Q: The target is the toxin CcdB. None of what follows has been tested at the bench: the structures and the effects on binding alike are computed predictions.
Target sequence: MQFDVYEYKRTSHYQLFVDVQSNILDTPGFRMAIPLVDASLLSEKVSKELLPIVQLNGTAYRLKTDDVVSVSKSVFGDKVGSLAIYETEIKDAINMLFWGV
Starting nanobody: QVQLQESGGGLVQAGGSLRLSCAASGRTSSILAMGWFRQAPGKEREFVAAIVLLIDITNYADSVKGRFTISRDNAKNTVYLQMNSLKPEDTAVYYCAAKALGTGRESITYWGQGTQVTVSS

Backbone model:
């Protein structure tokens, strides 16, 4: 589901990703996703509009919006939560990435 | 690569409506987002509206919010711009644009040839 957060099933540079693909748009074998990193790993000077800070299960993360990518459905691990309450912030970051607006 | 063809432009009275279409062809599976820009004579090209296709999010310039709507036909690689409550200030050449991944993972912007919209007083 859009805005659900998953672990990677296989070894990955990132531990978690958020599914950002529309729930009504099917693409065989993949979905668009944004990786999460622990918020402490990025400078406070890094744009919070482009790389939003989110809370998930008591831990602060940054969405690495600039690393948005298609991920194979074969790498979807366990669902660990949802970022649906951050929908506006996530959509704004994606618009900024693609169009600068 | 990717080709974009606009249609639906024309002459319309102020307060009227037009619907622009942009059909994409070629390597369309690489397209991530589509949008509309416009350029009036003697002015810089400006953003109008865009949609990020697989994420299904839209964005609008402040000058057109509430009057224009971008949409797509999922089956036909086509986006539309419904333009309502048109004003003389909306007179411009309207260009379709597509953001796509290139072969080296770089972002490439493709442009249509443009369609004229003229709004008379």
């Amino acid at each position: 589901m859009q805005f659900d957060v998953y672990e990677y099933k296989r070894t990955s540079h990132y531990q978690l990703f958020v599914d950002v693909q529309s729930n009504i748009l099917d693409t065989p074998g993949f979905r668009m996703a944004i990786p999460l990193v622990d918020a402490s790993l990025l400078s406070e000077k890094v744009s919070k509009e482009l790389l939003p800070i989110v809370q998930l299960n008591g831990t602060a993360y940054r969405l690495k919006t600039d690393d948005v990518v298609s991920v194979s459905k074969s790498v979807f691990g366990d669902k660990v939560g949802s970022l649906a309450i951050y929908e506006t912030e996530i959509k704004d970051a994606i618009n900024m990435l693609f169009w600068g607006v | 690569q990717v080709q974009l063809q606009e249609s639906g432009g024309g002459l319309v009275q102020a307060g009227g409506s037009l619907r622009l279409s942009c059909a994409a062809s070629g390597r369309t599976s690489s397209i991530l987002a589509m949008g509309w820009f416009r350029q009036a004579p003697g002015k810089e090209r400006e953003f109008v509206a865009a949609i990020v296709l697989l994420i299904d999010i839209t964005n609008y310039a402040d000058s057109v919010k509430g009057r224009f709507t971008i949409s797509r036909d999922n089956a036909k690689n086509t986006v539309y711009l419904q333009m309502n409550s048109l004003k003389p200030e909306d007179t411009a050449v309207y260009y379709c644009a597509a953001k796509a991944l290139g072969t080296g993972r770089e972002s490439i912007t493709y442009w249509g040839q443009g369609t004229q919209v003229t709004v008379s007083s």

Q: Count residues in order along each chain, and let the starting nanobody be the first incumbent. Its predicted placement on the target is too uncertain to say what Ile57, in CDR2, touches. Does Ile57Ala leave the predicted binding affinity intact?

A: No, predicted affinity increases, and this variant becomes the incumbent. The model now settles on a clear placement, in which Ala57 rests against the target's Lys91 and its backbone hydrogen-bonds to the target's Asn95. A smaller side chain may let CDR2 sit closer here, though with no reliable earlier placement to compare, that is only an inference.

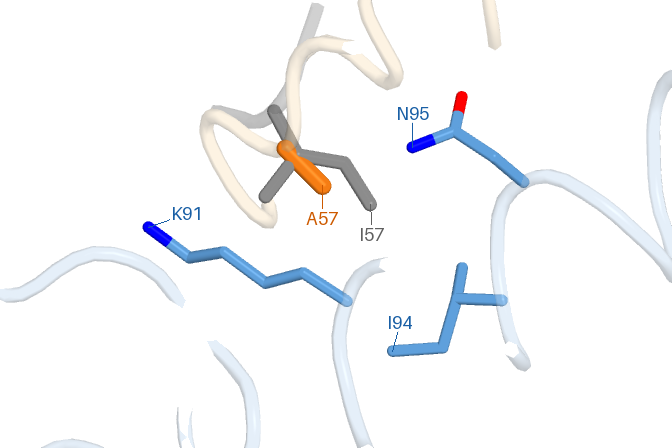
Close-up of Ile57Ala, with the old side chain gray, the new one orange, and the target's Lys91, Ile94 and Asn95 blue. Throughout, dashed lines are the polar contacts of just the one model drawn; the text goes by what most predictions agree on, which may be fewer bonds.

Q: The next variant makes two CDR2 replacements, Ala50Tyr and Asp56Trp. In the incumbent, Ala50 lies against the target's Trp99, and the backbone of Asp56 hydrogen-bonds to the target's Lys91. Will the target be bound less tightly?

A: Yes, far less tightly, by prediction, so the incumbent stays. The model no longer finds a trustworthy placement, which leaves no new contacts to describe. Both replacements swap a smaller residue for a bulky aromatic one, so crowding is a plausible cause, but the pair doesn't show which one does the harm.

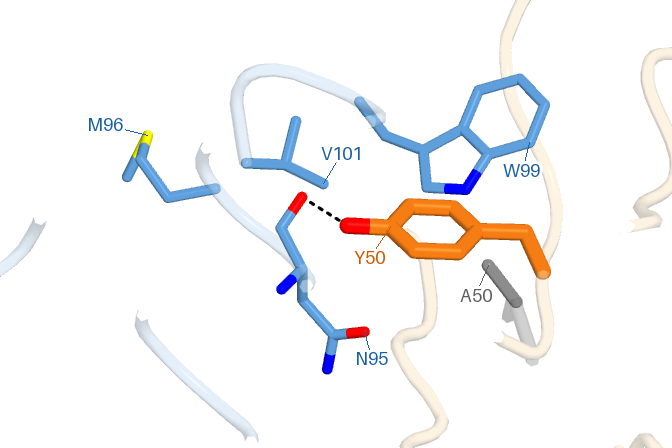
Close-up of Ala50Tyr, with the target's Asn95, Met96, Trp99 and Val101.

Q: Now Leu54Phe with Thr58Ile, both in CDR2. Leu54 touches the target's Met32 and pairs backbone to backbone with its Ser22. Thr58 only grazes the target's Asn95. Is this variant predicted to strengthen or weaken binding?

A: Predicted to strengthen it, and it takes over as the incumbent. Phe54 keeps the Ser22 pairing and reaches a wider greasy patch on the target: Val20, Met32, Val68, Ile94 and Phe98. Ile58 still just grazes Asn95. The binder's Ile55 gains contact with Lys91, while Ala57 loses its hydrogen bond to Asn95 and Asn59 its packing there. The larger aromatic ring at 54 probably helps, although the two replacements were not separated.

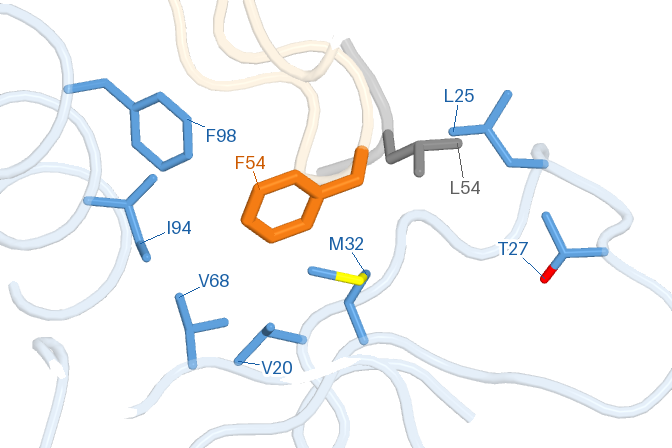
Close-up of Leu54Phe, with the target's Val20, Leu25, Thr27, Met32, Val68, Ile94 and Phe98.

Q: Take Ile55Val in CDR2 together with Lys99Arg in CDR3. Ile55 nestles among the target's Val20, Lys91 and Ile94, and Lys99 lies along its Phe98 and Trp99. Which direction does predicted binding move?

A: Downward, so the incumbent is kept. Val55 holds Val20 and Ile94 and adds a backbone hydrogen bond to the target's Gln2, but drops Lys91. Arg99 hydrogen-bonds through its side chain to the backbone of Phe98, yet no longer packs on it. Ala33 and Phe54 also lose some packing. Valine is smaller than isoleucine, which may thin the contact, but either replacement could be responsible.

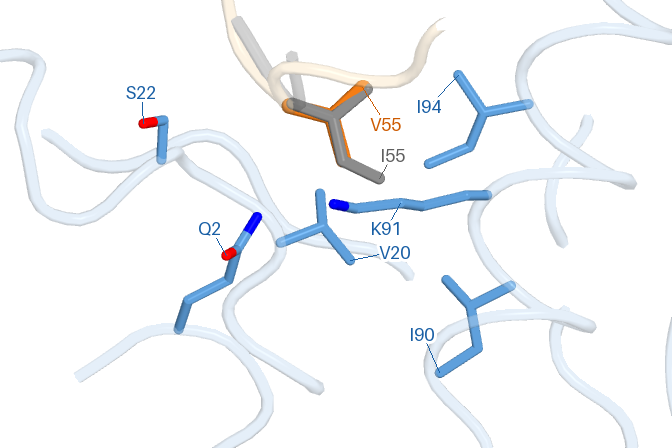
Close-up of Ile55Val, with the target's Gln2, Val20, Ser22, Ile90, Lys91 and Ile94.

Q: Two CDR3 replacements come next: Ala97Val and Ser107Phe. Ala97 touches the target's Trp99, while Ser107 has no lasting contact with the target. Would this variant be preferred over the incumbent for engaging the target?

A: Yes, it is predicted to bind better, and it becomes the incumbent. Phe107 now meets the target's Val68 and Phe98, and Val97 stays against Trp99. The binder's Phe47 and Val52 also reach Trp99, and Ile55 reaches Phe3, while Phe54 gives up Val68. Trading a small polar serine for a large aromatic ring suits such greasy surroundings, though Val97 may share the credit.

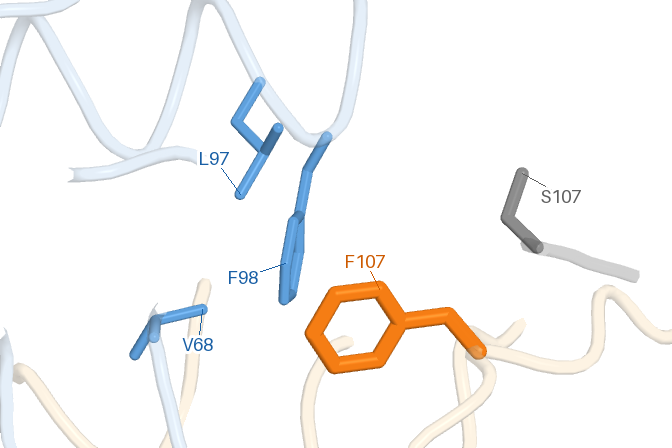
Close-up of Ser107Phe, with the target's Val68, Leu97 and Phe98.

Q: Consider Ile58Thr in CDR2 with Val97Ala in CDR3, which restores an earlier residue at each position. Ile58 merely brushes the target's Asn95, and Val97 rests on its Trp99. Is it correct to say that this variant outperforms the incumbent in predicted binding?

A: Incorrect; it is predicted to underperform, and the incumbent stays. Thr58 has no lasting contact. Ala97 still touches Trp99, but the binder's Val52 loses Phe98 and Trp99, and Ile55 loses Phe3. Both replacements remove greasy bulk, which may loosen the packing; their shares can't be told apart.

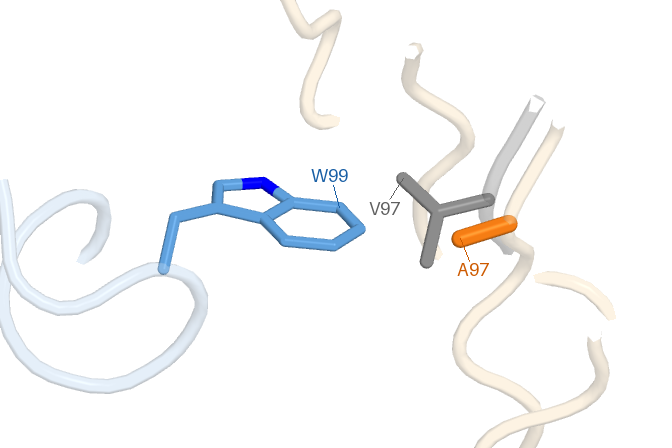
Close-up of Val97Ala, with the target's Trp99.

Q: What about Val52Tyr and Ala57Asn, both in CDR2? Val52 packs among the target's Ile94, Phe98 and Trp99, and Ala57 sits against its Lys91. Does the pair leave predicted affinity intact?

A: Yes, predicted affinity is about the same, so the incumbent is not replaced. Tyr52 touches Ile94, Asn95 and Phe98 and hydrogen-bonds with Asn95 and Trp99. Asn57 keeps Lys91, hydrogen-bonds through its side chain to that residue's backbone, and also bonds with Asn95. Against this, the binder's Ile55 loses its contacts with the target's Gln2, Phe3 and Val20. The new polar contacts may simply be offset by those losses.

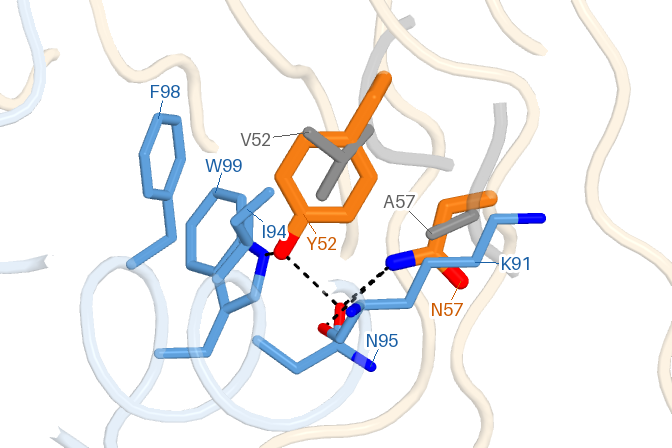
Close-up of Val52Tyr and Ala57Asn, with the target's Lys91, Ile94, Asn95, Phe98 and Trp99.

Q: Position 52 returns in Val52Trp, paired with Asp56Gln, again in CDR2. Val52 has the contacts just described for the incumbent, and the backbone of Asp56 hydrogen-bonds to the target's Lys91. Will the target be bound less tightly?

A: Yes, much less tightly, according to the prediction; the incumbent remains. Trp52 keeps all three of valine's partners and adds a hydrogen bond with Asn95. Gln56 keeps the backbone bond and touches the target's Ser22 and Ile24. But Phe54 loses Val20 and Met32, and Ala33 loses Phe98. The bulk of tryptophan may displace its neighbors, though Asp56Gln could also contribute.

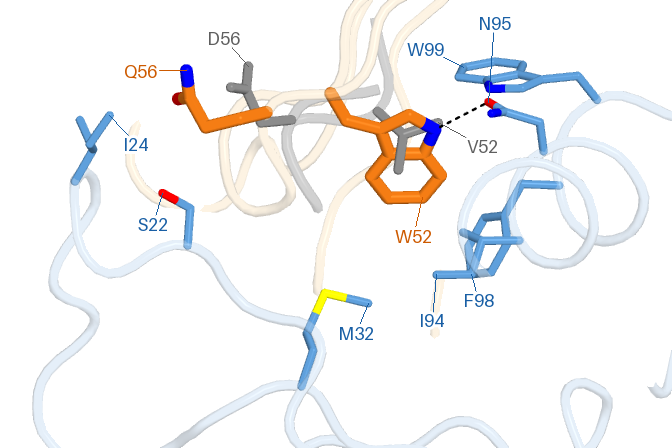
Close-up of Val52Trp and Asp56Gln, with the target's Ser22, Ile24, Met32, Ile94, Asn95, Phe98 and Trp99.

Q: Next, Ile55Leu with Ile58Asp, in CDR2. Ile55 touches the target's Phe3, Val20, Ile90, Lys91 and Ile94, with a backbone hydrogen bond to Gln2. Ile58 only skims Asn95. Is this variant predicted to strengthen or weaken binding?

A: Neither; predicted binding stays about the same, and so does the incumbent. Leu55 keeps every packing partner except Ile90 but loses the bond to Gln2, and Asp58 still only skims Asn95. Phe37 and Val52 let go of Trp99, and Asp56 loses its bond to Lys91. Leucine matches isoleucine in size and greasiness, which may explain part of the tolerance; the contacts lost elsewhere would suggest a worse result than the one predicted.

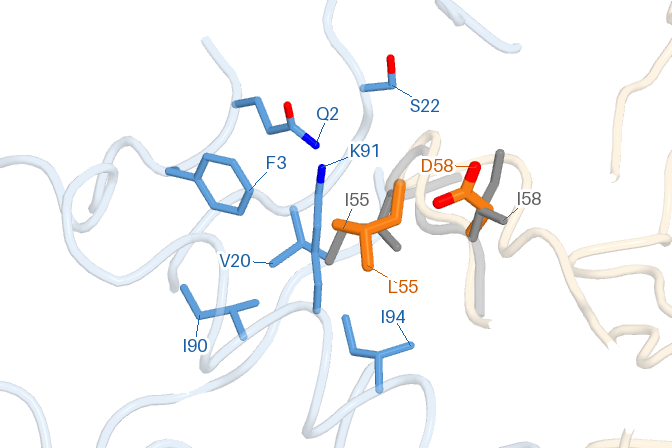
Close-up of Ile55Leu and Ile58Asp, with the target's Gln2, Phe3, Val20, Ser22, Ile90, Lys91 and Ile94.

Q: A single CDR3 replacement now: Lys99Asn. Lys99 lies against the target's Phe98 and Trp99. Which direction does predicted binding move?

A: Sharply downward, and the incumbent stands. The predicted placement becomes unreliable, so no contacts can be assigned to Asn99. Asparagine is shorter than lysine and uncharged, so it probably can't cover the two aromatic residues in the same way. Because nothing else changes, the loss belongs to this replacement.

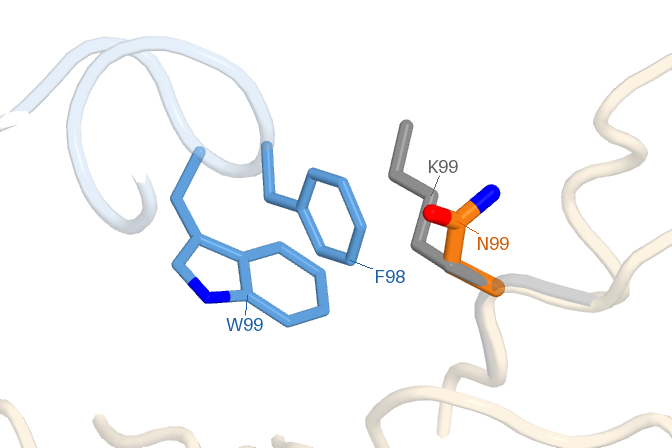
Close-up of Lys99Asn, laid onto the earlier design's placement, with the target's Phe98 and Trp99.

Q: Another single replacement is Ala50Arg, in CDR2. Ala50 sits against the target's Trp99. Would this variant be preferred over the incumbent for engaging the target?

A: No, the incumbent is predicted to bind far better and is retained. The model again loses a dependable placement. Arginine puts a long, charged side chain where a small, greasy one faced Trp99, so lack of room is the likely problem. This time position 50 is tested alone.

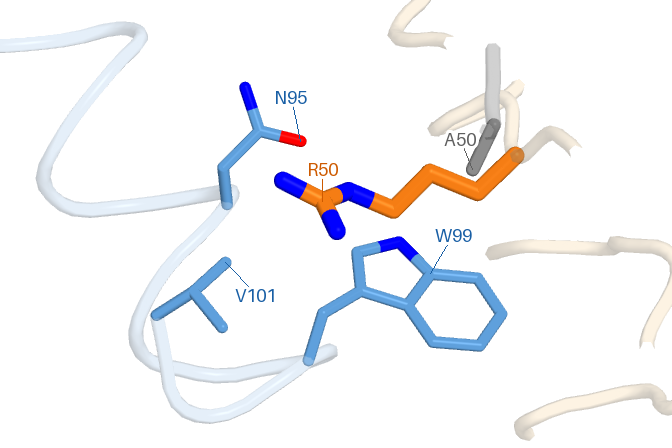
Close-up of Ala50Arg, with the target's Asn95, Trp99 and Val101.

Q: Leu101Pro changes one residue in CDR3. Leu101 no more than grazes the target's Ser70. Is it correct to say that this variant outperforms the incumbent in predicted binding?

A: Correct; it is predicted to outperform it, and it becomes the incumbent. Pro101 itself has no lasting contact. Elsewhere, the binder's Arg105 gains a salt bridge with the target's Asp67, Phe54 regains Val68, and Phe107 gains Leu97 but gives up Val68; Ile55 loses Phe3. Proline stiffens a backbone, so it may help hold the loop in a useful shape, but the contacts don't prove it.

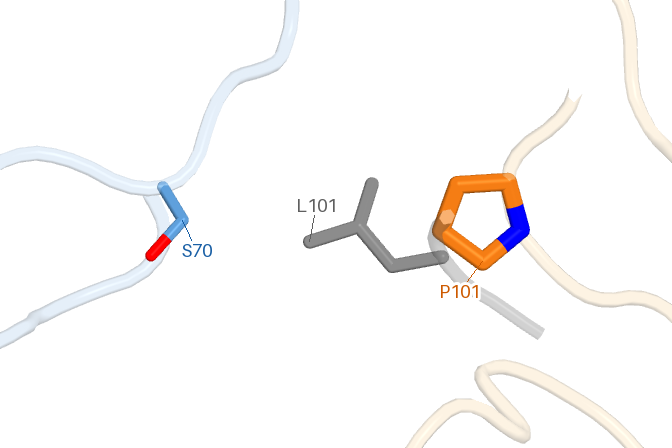
Close-up of Leu101Pro, with the target's Ser70.

Q: Now Ile58Thr in CDR2 with Arg105Gly in CDR3. Ile58 barely meets the target's Asn95. Arg105 forms salt bridges with the target's Asp66 and Asp67, although the like-charged Lys64 is close by. Does this variant leave predicted affinity intact?

A: No, predicted affinity drops, and the incumbent stays. Thr58 gains a backbone hydrogen bond to Asn95, but Gly105 has no lasting contact. Glycine has no charge to offer the two aspartates, which probably accounts for some of the loss, though Ile58Thr can't be cleared.

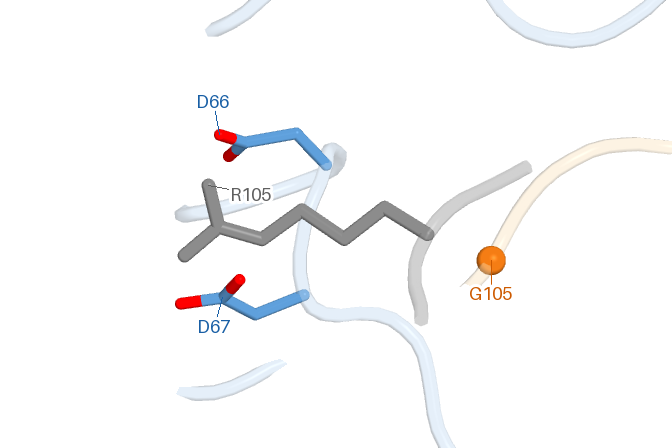
Close-up of Arg105Gly, with the target's Asp66 and Asp67.

Q: Lys99Glu and Phe107Ile are both in CDR3. Lys99 packs along the target's Phe98 and Trp99 and hydrogen-bonds through its side chain to the backbone of Phe98. Phe107 touches Leu97 and Phe98. Will the target be bound less tightly?

A: Yes, far less tightly, as predicted, so the incumbent holds. No placement is reliable enough to read contacts from. Glutamate reverses the charge at 99, and isoleucine removes the aromatic ring at 107. Either could hurt, and the pair doesn't divide the blame.

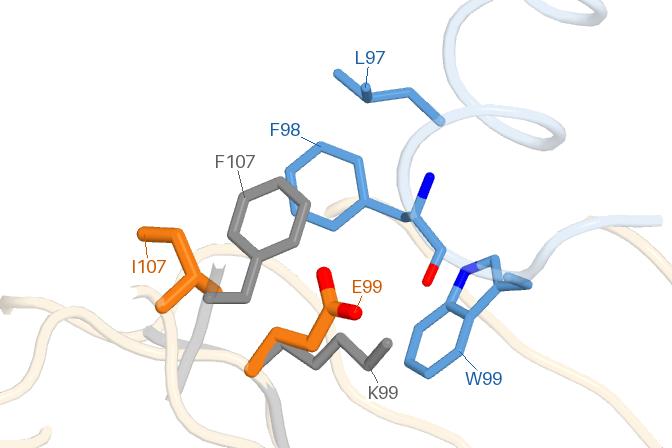
Close-up of Lys99Glu and Phe107Ile, laid onto the earlier design's placement, with the target's Leu97, Phe98 and Trp99.

Q: Try Val97Phe with Lys99Phe, also in CDR3. Val97 rests on the target's Trp99, and Lys99 has the contacts just given. Is this variant predicted to strengthen or weaken binding?

A: Predicted to weaken it severely; the incumbent is unchanged. Once more the placement can't be trusted. Phe99 is greasy but has no charge and no side-chain hydrogen bond to offer Phe98's backbone, while Phe97 adds bulk beside Trp99. Both are possible causes.

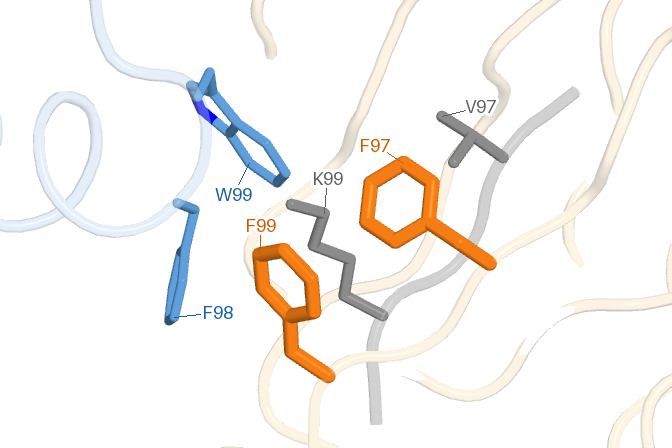
Close-up of Val97Phe and Lys99Phe, with the target's Phe98 and Trp99.

Q: Leu53Phe stands alone, in CDR2. Leu53 makes only marginal contact with the target's Leu25. Which direction does predicted binding move?

A: Nowhere; it stays about flat, and the incumbent is kept. Phe53 makes the same marginal contact. A larger ring probably gains little where the target is hardly within reach.

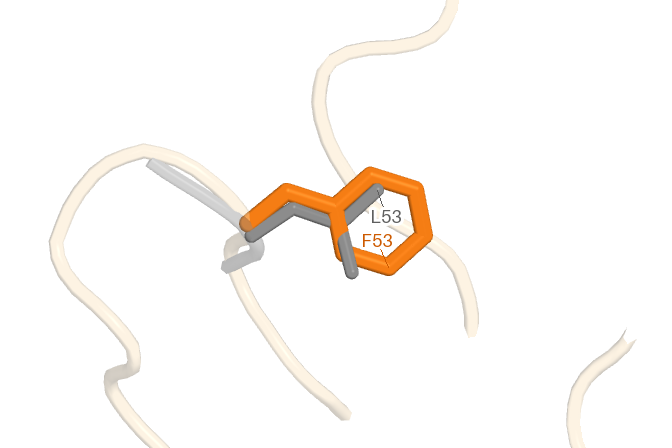
Close-up of Leu53Phe, where no target residue is close enough to be drawn.

Q: Ile55Val returns, this time with Phe107Ile. Ile55, in CDR2, touches the target's Val20, Lys91 and Ile94; Phe107, in CDR3, touches Leu97 and Phe98. Would this variant be preferred over the incumbent for engaging the target?

A: No, the incumbent is predicted to bind better, and it stays. Val55 keeps its three partners and adds a backbone hydrogen bond to Gln2. Ile107 has no lasting contact, and Lys99 loses its hydrogen bond to Phe98. The contacts point toward the missing aromatic ring at 107 as the likelier cause, without settling it.

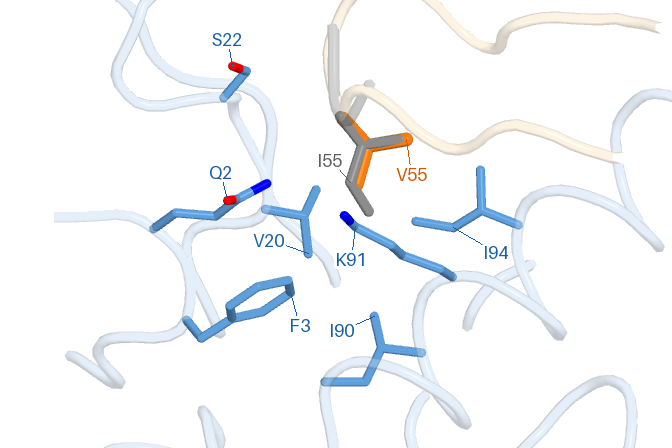
Close-up of Ile55Val, with the target's Gln2, Phe3, Val20, Ser22, Ile90, Lys91 and Ile94.

Q: Leu32Phe in CDR1 joins Phe54Met in CDR2. Leu32 touches the target's Phe98. Phe54 covers Val20, Met32, Val68, Ile94 and Phe98, and pairs by backbone with Ser22. Is it correct to say that this variant outperforms the incumbent in predicted binding?

A: Incorrect; it is predicted to underperform badly, and the incumbent remains. Phe32 still touches Phe98. Met54 keeps the Ser22 pairing but contacts only Gln21, Thr27 and Met32. Ala33 loses Phe98, Ile55 loses Lys91, and Lys99 loses its hydrogen bond. Methionine lacks the broad aromatic face of phenylalanine, a likely part of the loss, but Leu32Phe is a suspect too.

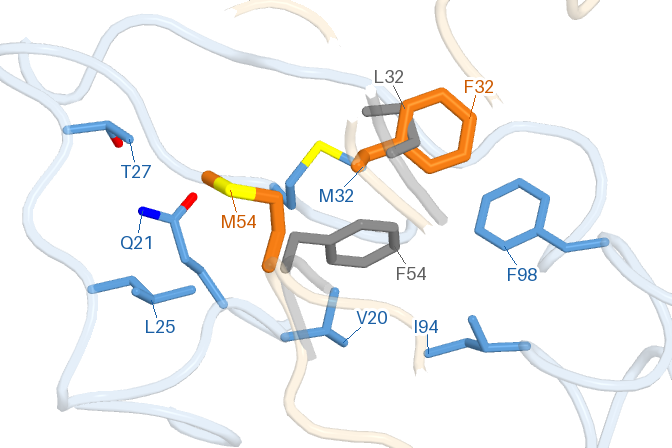
Close-up of Leu32Phe and Phe54Met, with the target's Val20, Gln21, Leu25, Thr27, Met32, Ile94 and Phe98.

Q: Leu32Phe appears again, now with Val52Met in CDR2. Leu32 touches the target's Phe98, and Val52 touches Ile94, Phe98 and Trp99. Does this variant leave predicted affinity intact?

A: No, predicted affinity drops steeply, and the incumbent stays. Phe32 keeps Phe98, but Met52 loses Ile94. Ala33 again loses Phe98, Lys99 again loses its hydrogen bond, and Phe54 loses Val68. The repeated losses may reflect extra bulk at 32, though that replacement is never isolated.

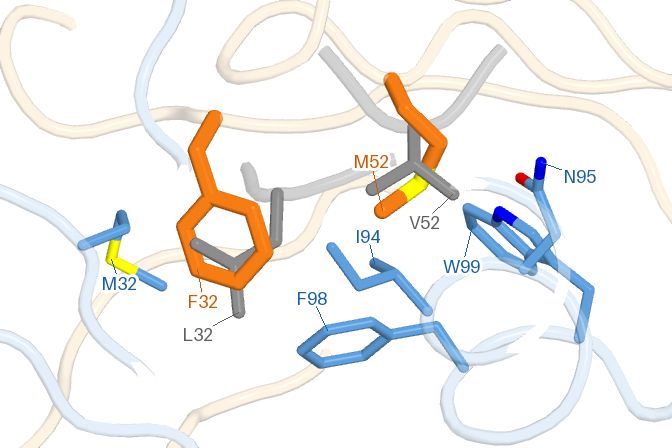
Close-up of Leu32Phe and Val52Met, with the target's Met32, Ile94, Asn95, Phe98 and Trp99.

Q: Which design is best overall?

A: The incumbent that carries Ile57Ala, Leu54Phe, Thr58Ile, Ala97Val, Ser107Phe and Leu101Pro. It is predicted to bind far better than the starting nanobody.
Best design: QVQLQESGGGLVQAGGSLRLSCAASGRTSSILAMGWFRQAPGKEREFVAAIVLFIDAINYADSVKGRFTISRDNAKNTVYLQMNSLKPEDTAVYYCVAKAPGTGREFITYWGQGTQVTVSS

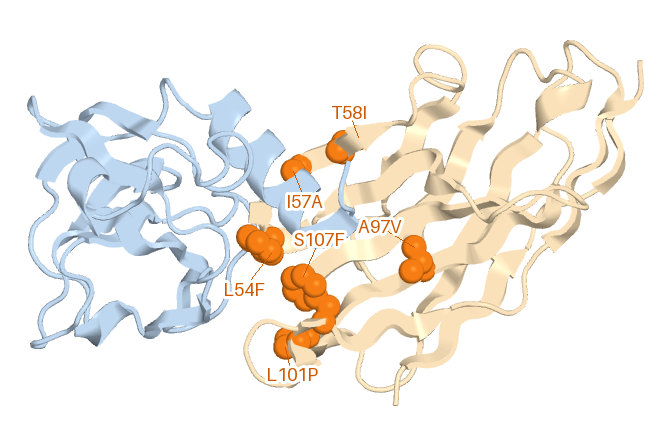
The whole complex, with the target pale blue, the binder pale orange, and the side chains that differ from the start shown as orange spheres.

Q: What, then, does this target want from a binder?

A: The predictions favor a greasy surface with a few well-placed charges. The target offers Ile94, Phe98 and Trp99 as its center, with Val20, Met32 and Val68 alongside. Against these, the binder does best with phenylalanine at 54 and 107, and a medium-sized greasy residue at 55, where leucine appears tolerated and valine occurs only in weaker pairs. Position 52 suits valine; tyrosine passes in one pair, while tryptophan and methionine appear only in much poorer ones.

Close to Trp99, size matters. Position 50 should stay small: arginine alone is predicted to be very damaging, and tyrosine fails in a pair. Valine at 97 looks suitable, with alanine and phenylalanine both found in weaker pairs. Alanine at 57 is a clear predicted gain over isoleucine.

Charge counts at two places. Lysine at 99 is best kept: asparagine alone is predicted to be very harmful, and arginine, glutamate and phenylalanine all sit in losing pairs. Arginine at 105 suits the target's Asp66 and Asp67, though its removal is tested only alongside another change.

Proline at 101 helps by prediction without touching the target, while position 53 seems indifferent to a larger ring. What to avoid is bulk near Trp99, loss of the aromatic rings at 54 and 107, and, more tentatively, phenylalanine at 32.